# Mutating a minibinder against dethiobiotin synthetase BioD

The target is the ATP-dependent dethiobiotin synthetase BioD from Pirellulaceae, and the binder is a helical protein of 87 residues. All structures and binding effects here are model predictions, not experimental findings.

Target sequence: MKLTFVSGTGTDVGKTYVTAQLALSLARRGVRAGVYKPVASGCIGTDTNSSERISSDADQLTAALQRPVDPDLICPQRFLAPLAPDEAARQEGRRVDPDLLFEGAKRWATECEHLLVEGAGGLFSPIADELLNLDLFLKLRTDPEFETELVLVAPNRLGVIHETLATVRAAIAQSAAIDRIYLTATQPQSDQSGQTNAAQLRHWLPEQKIVTVDWNGTVE

Starting design: MKEEDVEKIEEIAEEVEEVLPEEDKEEFREVMEEVMEIFEEVDDEDVELVRKYLYGNLTNLYSGIMNVKQLREVVRRLKRVMEKKRQ

Predicted structure:
């Protein structure tokens, strides 16, 4: 099964948009896509039933599939506080289940041909106690069931060059090559840097595939 | 505070209605009435989170990720969850 791990340089960089658009692109090519958000925080709901908690990310991914899917297959772990998942869980007296992060991806093996996994926060953000998003990707990469790729979403705004270079170089140091970078518009009208960031990134990362995504643009 | 959040929702809703097919506009207007009911009942502490969630879904409708039927399901689910939260 093919697996694309969608990570970012940080929070609110466009990961969910890119993941949803990739799912739509797969469907247009006749590929049965899956979408998986291993854990979500900042959910709307009560403290009594986590399966009824609303995650904005999970709902957007669900809409992009264009077929009915069990919400627990899409996002099995949902926490209320708008914090990193490990801290959000602790504030509820719970913990992120690290085995379920991995097993939740494997549950898609009979449900799709290409699984899109959306991380929580940036590539080097905690996703569980003692576990970064990168560590989850690396574990998925070692499983022979998956043919993996790692993509990075970076926001096309002032500051993105530093954030992207730091993330890419740290990933290389951990033996995690980034297969491509999506440089995403974060608003309808870009700041002045938005006209030059792609060229600057290509200058500093000449071997790196970089794809610019305009506001409301498709993603292939 | 609450008035600003409602205004943001109304602004994006106008943009969405302009791009929708004519056959979907009536259903969209019905869904937006349900959205306004949510804002009438939401506690001040939750209003920003609810506005962000609904704004995101309206943006998804604008961009074609979601259709009006899916938005209606989202809104009705939100109403149920918020009713349970008040109990």
């Amino acid at each position: 099964m093919k697996l694309t791990f969608v990570s970012g340089t940080g929070t609110d960089v466009g990961k969910t948009y890119v993941t949803a658009q990739l799912a739509l692109s797969l469907a247009r090519r006749g590929v049965r896509a899956g979408v998986y958000k291993p854990v979500a925080s900042g959910c709307i709901g009560t403290d009594t039933n986590s399966s009824e908690r609303i995650s904005s990310d999970a709902d957007q991914l669900t809409a992009a599939l264009q077929r009915p899917v069990d919400p627990d297959l899409i996002c099995p772990q949902r926490f209320l506080a708008p914090l990193a998942p490990d801290e959000a869980a602790r504030q509820e007296g719970r913990r992120v289940d690290p085995d379920l992060l991995f097993e939740g991806a494997k549950r898609w093996a009979t449900e799709c041909e290409h699984l899109l996994v959306e991380g929580a926060g940036g590539l080097f953000s905690p996703i569980a106690d003692e576990l970064l998003n990168l560590d989850l990707f690396l574990k998925l990469r070692t499983d022979p069931e998956f043919e993996t790729e790692l993509v990075l979403v970076a926001p096309n705004r002032l500051g993105v060059i530093h954030e992207t270079l730091a993330t890419v170089r740290a990933a290389i140091a951990q033996s995690a090559a980034i297969d491509r970078i999506y440089l995403t518009a974060t608003q309808p009208q870009s700041d002045q840097s938005g006209q030059t960031n792609a060229a600057q990134l290509r200058h500093w990362l000449p071997e790196q595939k970089i794809v610019t995504v305009d506001w409301n643009g498709t993603v292939e | 505070m609450k008035e600003e959040d409602v205004e943001k929702i109304e602004e994006i809703a106008e943009e969405v209605e302009e791009v929708l097919p004519e056959e979907d506009k009536e259903e969209f207007r019905e869904v937006m009435e349900e959205v306004m009911e949510i804002f009438e009942e939401v506690d001040d502490e939750d209003v920003e989170l609810v506005r962000k969630y609904l704004y995101g879904n309206l943006t998804n409708l604008y961009s074609g990720i979601m259709n009006v039927k899916q938005l209606r399901e989202v809104v009705r689910r939100l109403k149920r969850v918020m009713e349970k939260k008040r109990q």

The starting design, our first baseline, meets the target through helices 3 and 4 and the loop between them. Binder residues L49, Y53, L78 and V81 gather around the target's loop residues I44 and I54. Binder Y53 hydrogen-bonds to target D59, while binder R77 and K84 form salt bridges with target D59 and E52, respectively. Farther along, binder N60 meets target Q60, binder Y62 meets target N216, and the binder's loop residues I65 and M66 lie against target Y17, A20, A63 and A64.

## 1. M66Q

Binder M66 rests against target A63. Introducing M66Q keeps the predicted affinity about where it is. Glutamine also reaches A63, although binder I65 slips away from target Y17 and A20. A polar side chain of similar length apparently serves as well here. The baseline keeps M66.

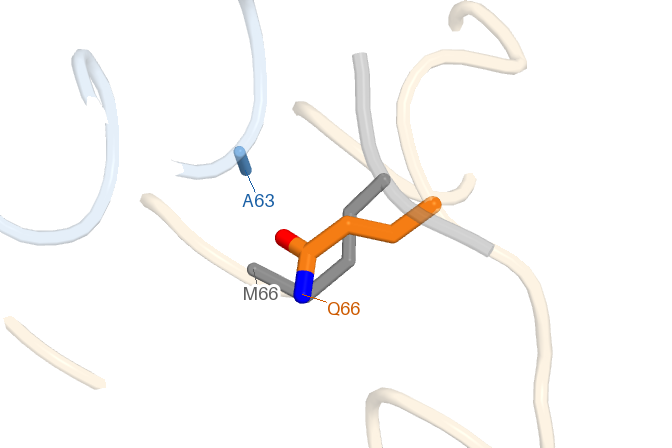
M66Q beside target A63, with the old side chain in gray, the new one in orange and target residues in blue. Throughout, dashed lines are the polar contacts of just the one model drawn; some don't hold up in repeat predictions, and the text doesn't count them.

## 2. V74L

Binder V74, in helix 4, has no consistent contact with the target. In the model, V74L appears to boost binding. The longer leucine reaches target D59. That contact may contribute, as may leucine's greater preference for helices, since valine branches at the β-carbon and crowds a helical backbone. V74L joins the baseline.

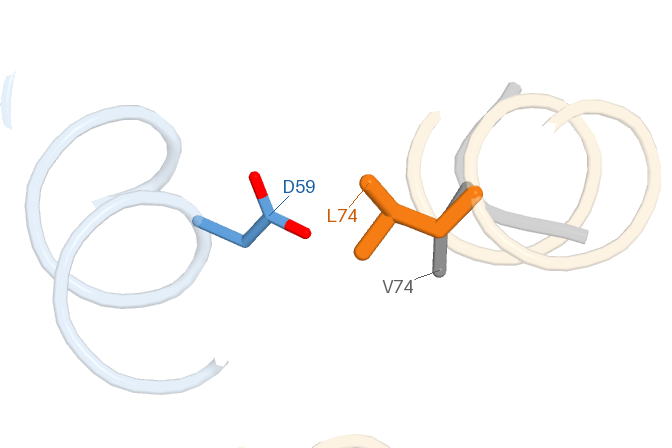
V74L with target D59.

## 3. L78F

Binder L78, in helix 4, lies against target I44 and I54. Against the target, L78F makes for a worse predicted binder. Phenylalanine touches the same isoleucines, so the contacts alone do not explain the loss. A rigid ring may fit this aliphatic surface less comfortably. L78 stays.

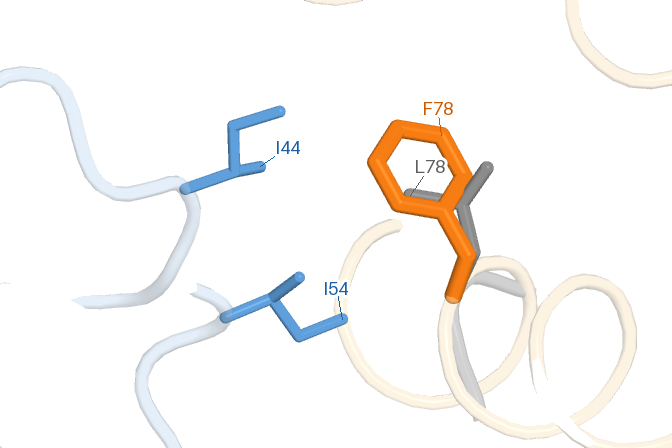
L78F with target I44 and I54.

## 4. L74A

Binder L74 touches target D59 in the baseline. For L74A, computed binding is roughly steady. Alanine no longer reaches D59, which suggests that this contact matters little. Alanine and leucine both favor helices, and that may better explain leucine's advantage over valine. The baseline keeps L74.

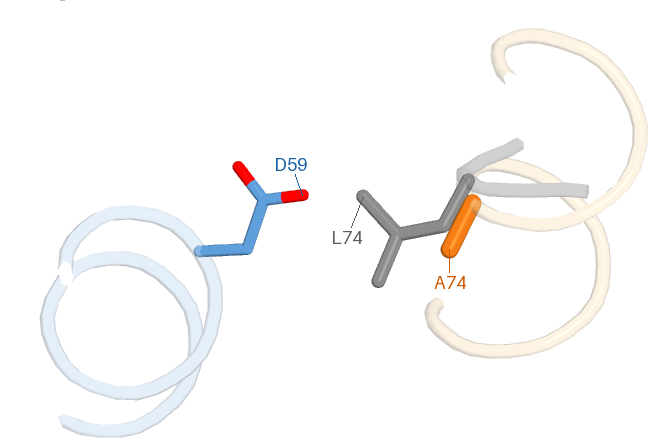
L74A with target D59.

## 5. I65L

Binder I65 extends from the loop onto target Y17, A20 and A64. Predicted binding strength for the I65L variant seems lower than for the baseline. Leucine keeps Y17 but trades the alanines for target Q21 and L24. Because the two side chains are isomers, shape is a likelier cause than hydrophobicity. I65 stays.

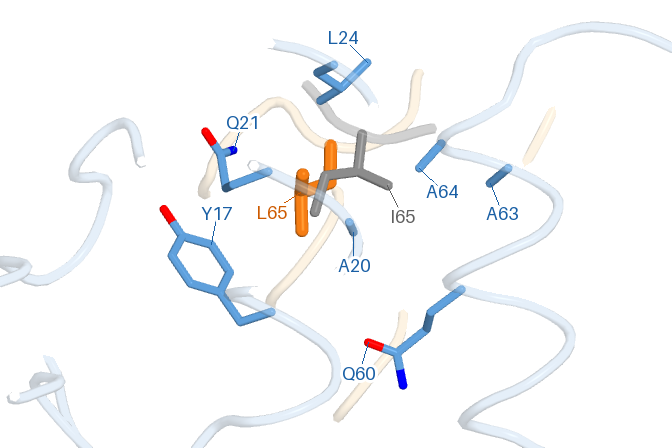
I65L among target residues including Y17, A20, Q21, L24 and A64.

## 6. I12K

Binder I12, in helix 1, makes no regular contact with the target. With I12K, the modelled association seems to improve. Lysine makes no lasting contact either, so the interface offers no direct explanation. A positive charge might suit the binder's glutamate-rich first helix. I12K is carried forward with V74L.

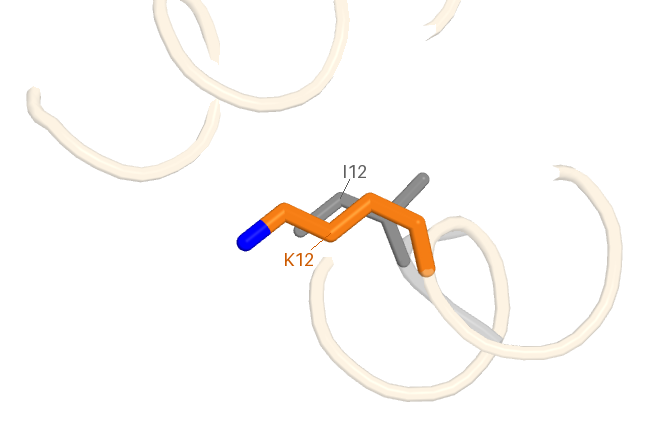
I12K, with no target residue near enough to be drawn.

## 7. Y53A

Binder Y53, in helix 3, lies across target I44, I54 and S56 and hydrogen-bonds to target D59. Introducing Y53A lowers the predicted affinity. Alanine only grazes I44 and S56 and cannot bond to D59. Binder K12 and E15 pick up hydrogen bonds to target N216, but these apparently do not make up for losing the ring and its hydroxyl. Y53 stays.

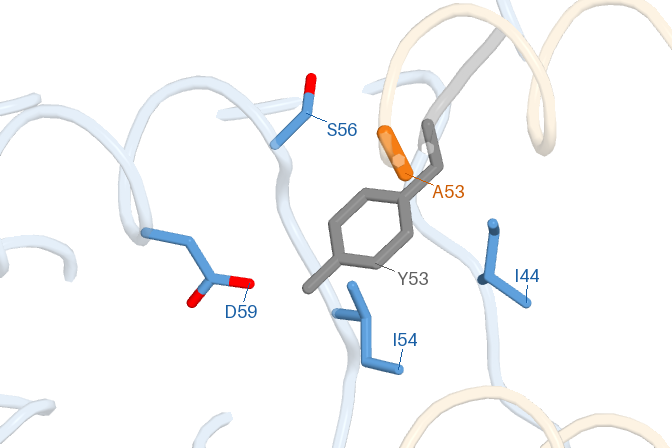
Y53A with target I44, I54, S56 and D59.

## 8. L49F

Binder L49, in helix 3, touches target I44. In the model, L49F appears to compromise binding. Phenylalanine spreads over target G42, C43, I44 and I54, yet binder Y53 loses I44 and binder N60 loses target Q60. The ring probably wins its extra contacts by disturbing how the rest of the helix sits. L49 stays.

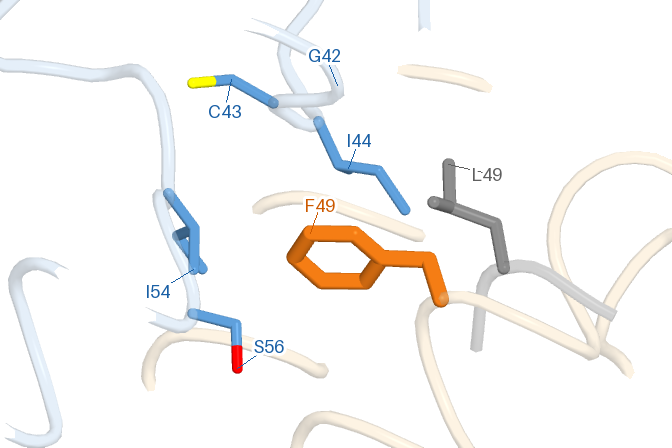
L49F with target G42, C43, I44, I54 and S56.

## 9. R77L

Binder R77, in helix 4, forms a salt bridge with target D59, hydrogen-bonds to the backbone of target E52 and R53, and leans on target I54. It also sits near the like charge of target R78. Against the target, R77L makes for a worse binder in the prediction. Leucine retains only the I54 contact. Arginine's polar interactions seem to outweigh any repulsion from target R78, and R77 stays.

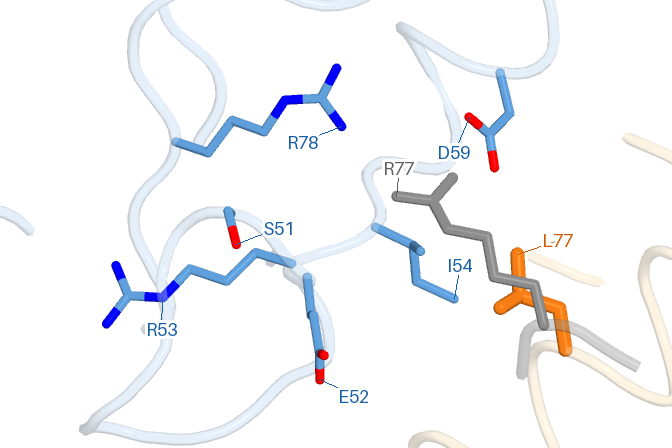
R77L among target residues including E52, R53, I54, D59 and R78.

## 10. R77I

This variant puts isoleucine in place of binder R77, the partner of target D59, I54 and the E52–R53 backbone. For R77I, computed binding is lower. Isoleucine merely brushes I54 and offers nothing to the carboxylate or the backbone. As with leucine, the missing charge and hydrogen-bond donors are the likely cause. R77 stays.

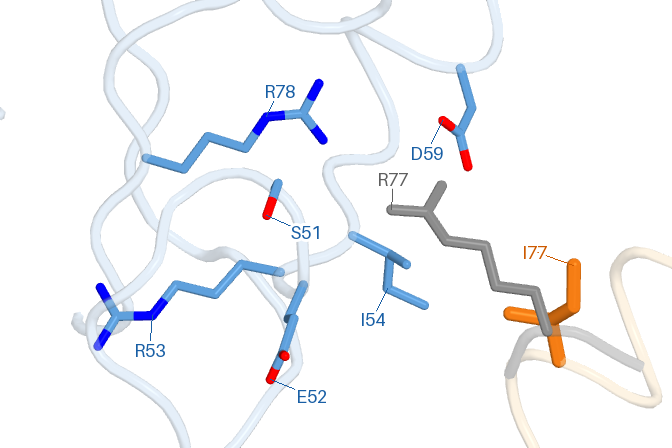
R77I among target residues including E52, R53, I54, D59 and R78.

## 11. Q70K

Binder Q70, in helix 4, touches target A63 in the baseline. Predicted binding strength for the Q70K variant seems about level with the baseline. Lysine finds no stable partner. Elsewhere, binder K12 and E15 gain hydrogen bonds around target W215 and N216, while binder N60 loses its bond to target Q60. Either these changes offset one another or the A63 contact is minor. Q70 stays.

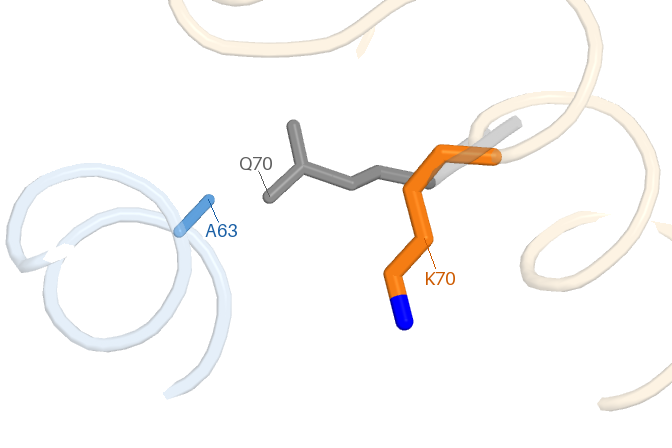
Q70K with target A63.

## 12. Y62K

Binder Y62, in helix 3, rests on target N216. With Y62K, the modelled association seems to hold. Lysine gives up that contact without making another, so the aromatic ring probably contributes little here. The baseline keeps Y62.

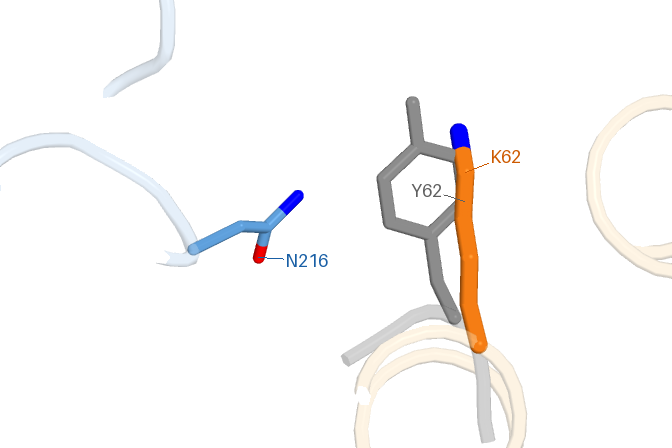
Y62K with target N216.

## 13. I65R

Binder I65 covers the largely nonpolar patch of target Y17, A20 and A64. Introducing I65R lowers the predicted affinity sharply. Arginine leaves the alanines and lies against target Y17 and W215, while binder N60, Y62 and M66 lose contacts. The patch probably cannot house a long, charged side chain, forcing this part of the binder to shift. I65 stays.

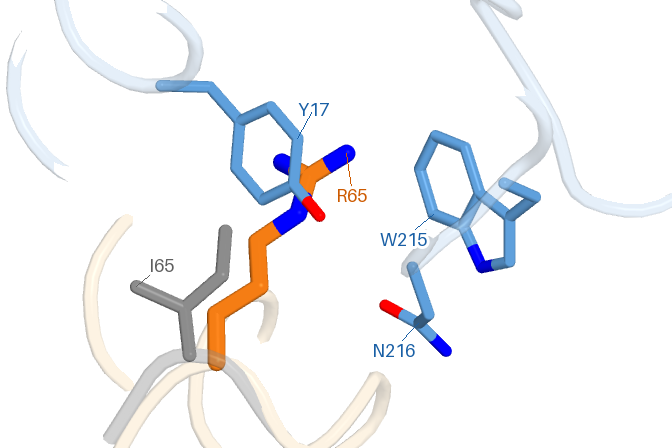
I65R with target Y17, W215 and N216, with the old binder superimposed on the new pose.

## 14. Y53F

Binder Y53 sets its ring on target I44, I54 and S56 and offers its hydroxyl to target D59. In the model, Y53F appears to compromise binding severely. Phenylalanine touches I54, S56 and D59, but the hydrogen bond and the I44 contact are gone. The predicted loss exceeds that for alanine, perhaps because the ring shields the carboxylate from water without supplying a donor, whereas alanine leaves it room. Y53 stays.

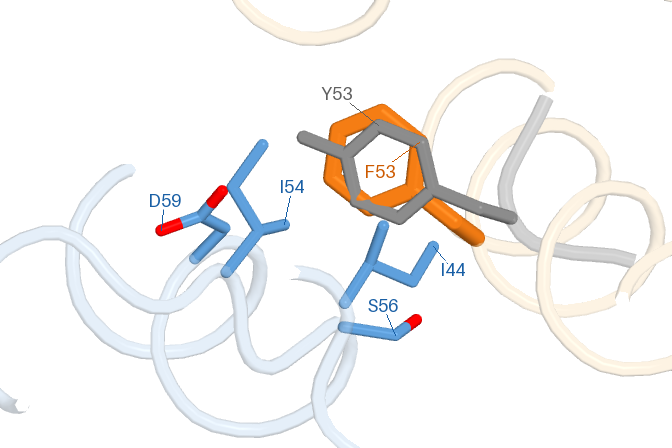
Y53F with target I44, I54, S56 and D59.

## 15. L74I

Binder L74 reaches from helix 4 to target D59. Against the target, L74I makes for a worse predicted binder. Isoleucine loses that contact, but so does alanine, at no clear cost. Branching fits the series better: the β-branched valine and isoleucine both trail leucine, plausibly because they suit the helix less well. L74 stays.

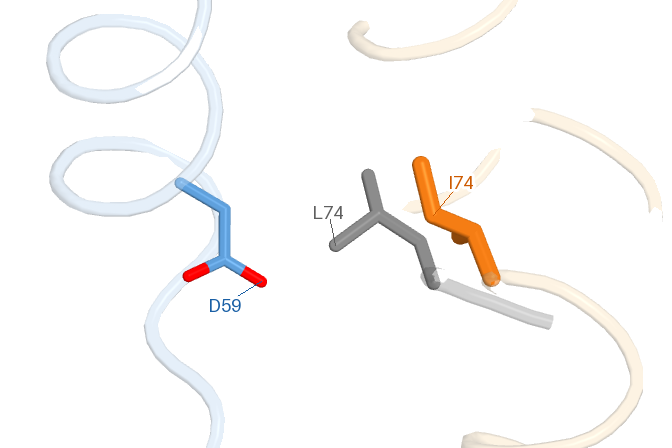
L74I with target D59.

## 16. I65S

Here serine replaces binder I65, the loop residue on target Y17, A20 and A64. For I65S, computed binding is about steady. Serine touches target L24 and A64, and binder K12 and E15 gain hydrogen bonds around target W215 and N216. A large hydrophobic side chain is apparently not essential, and serine may be small enough to fit without strain. The baseline keeps I65.

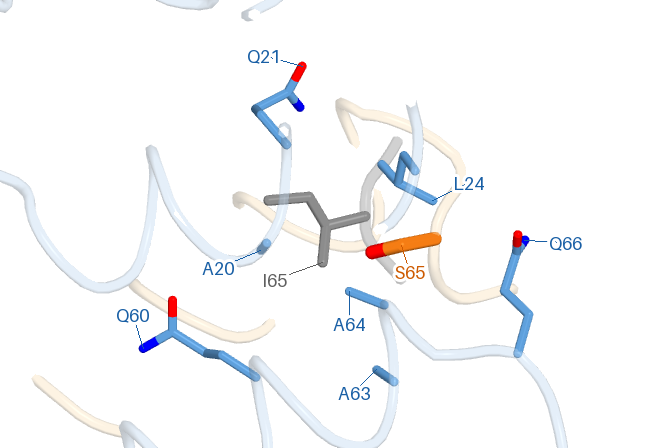
I65S among target residues including A20, Q21, L24, A63 and A64.

## 17. I65N

Asparagine now takes the place of binder I65 against target Y17, A20 and A64. Predicted binding strength for the I65N variant seems lower than for the baseline. Asparagine touches only target L24, and binder R77 loses its bond to the backbone of target R53. Since serine is tolerated, polarity alone is an unlikely cause. Asparagine, like leucine, branches at the γ-carbon, a shape that may fit poorly here. I65 stays.

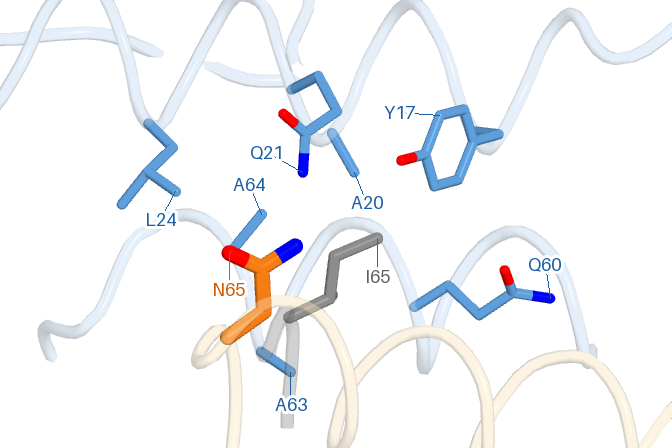
I65N among target residues including Y17, A20, L24 and A64.

## 18. N60S

Binder N60, in helix 3, touches target Q60 and hydrogen-bonds to it in the baseline. With N60S, the modelled association seems to improve. Serine keeps both interactions, while binder R77 loses its bond to the backbone of target R53. The contacts do not explain the gain, though a shorter side chain may bond to Q60 with less crowding. N60S joins the baseline.

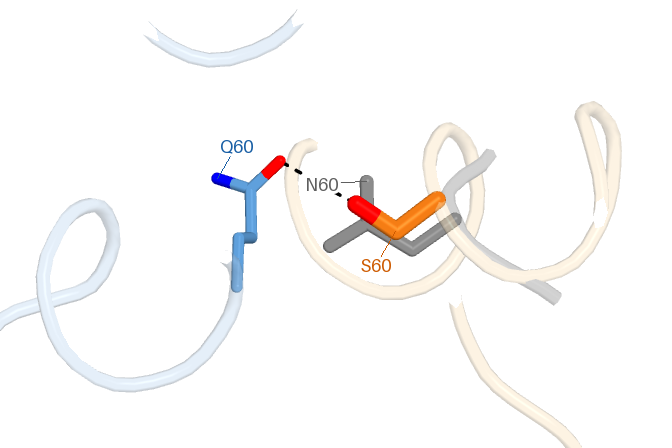
N60S with target Q60.

## The final design

The best design overall carries I12K, N60S and V74L. It is predicted to bind far better than the starting design, and its interface is modelled with confidence.

Final sequence: MKEEDVEKIEEKAEEVEEVLPEEDKEEFREVMEEVMEIFEEVDDEDVELVRKYLYGNLTSLYSGIMNVKQLRELVRRLKRVMEKKRQ

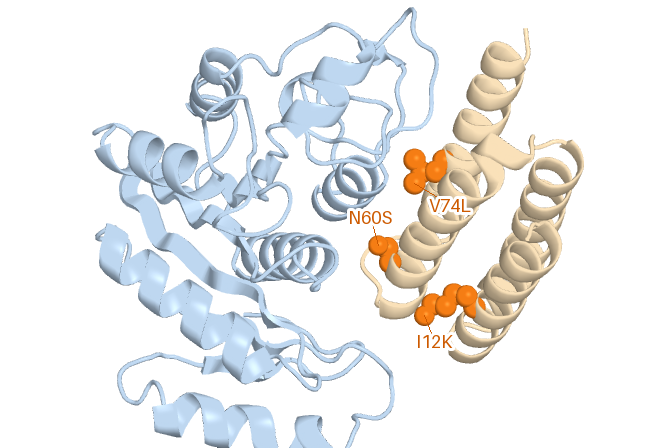
The final complex, with the target in pale blue, the binder in pale orange and the side chains that differ from the start as orange spheres.

## What this target wants from a binder

The predictions favor polar partners for target D59: a tyrosine at binder position 53 to donate a hydrogen bond, and an arginine at 77 to form a salt bridge. Avoid aliphatic replacements for that arginine and, above all, phenylalanine in place of the tyrosine.

Around the target loops bearing G42, I44 and I54, the predictions favor leucine over phenylalanine at binder positions 49 and 78. Binder V81 and the salt bridge from binder K84 to target E52 also belong to this region, but neither is tested.

At binder position 65, facing target Y17, A20 and A64, isoleucine is favored and serine is tolerated. Leucine, asparagine and especially arginine are best avoided. Position 60 does better with serine than asparagine against target Q60, and position 74 suits leucine or alanine rather than a β-branched residue. Lysine is preferred to isoleucine at position 12, with no clear interface explanation. Binder positions 62, 66 and 70 each accept the polar replacement tried, with little predicted change in binding.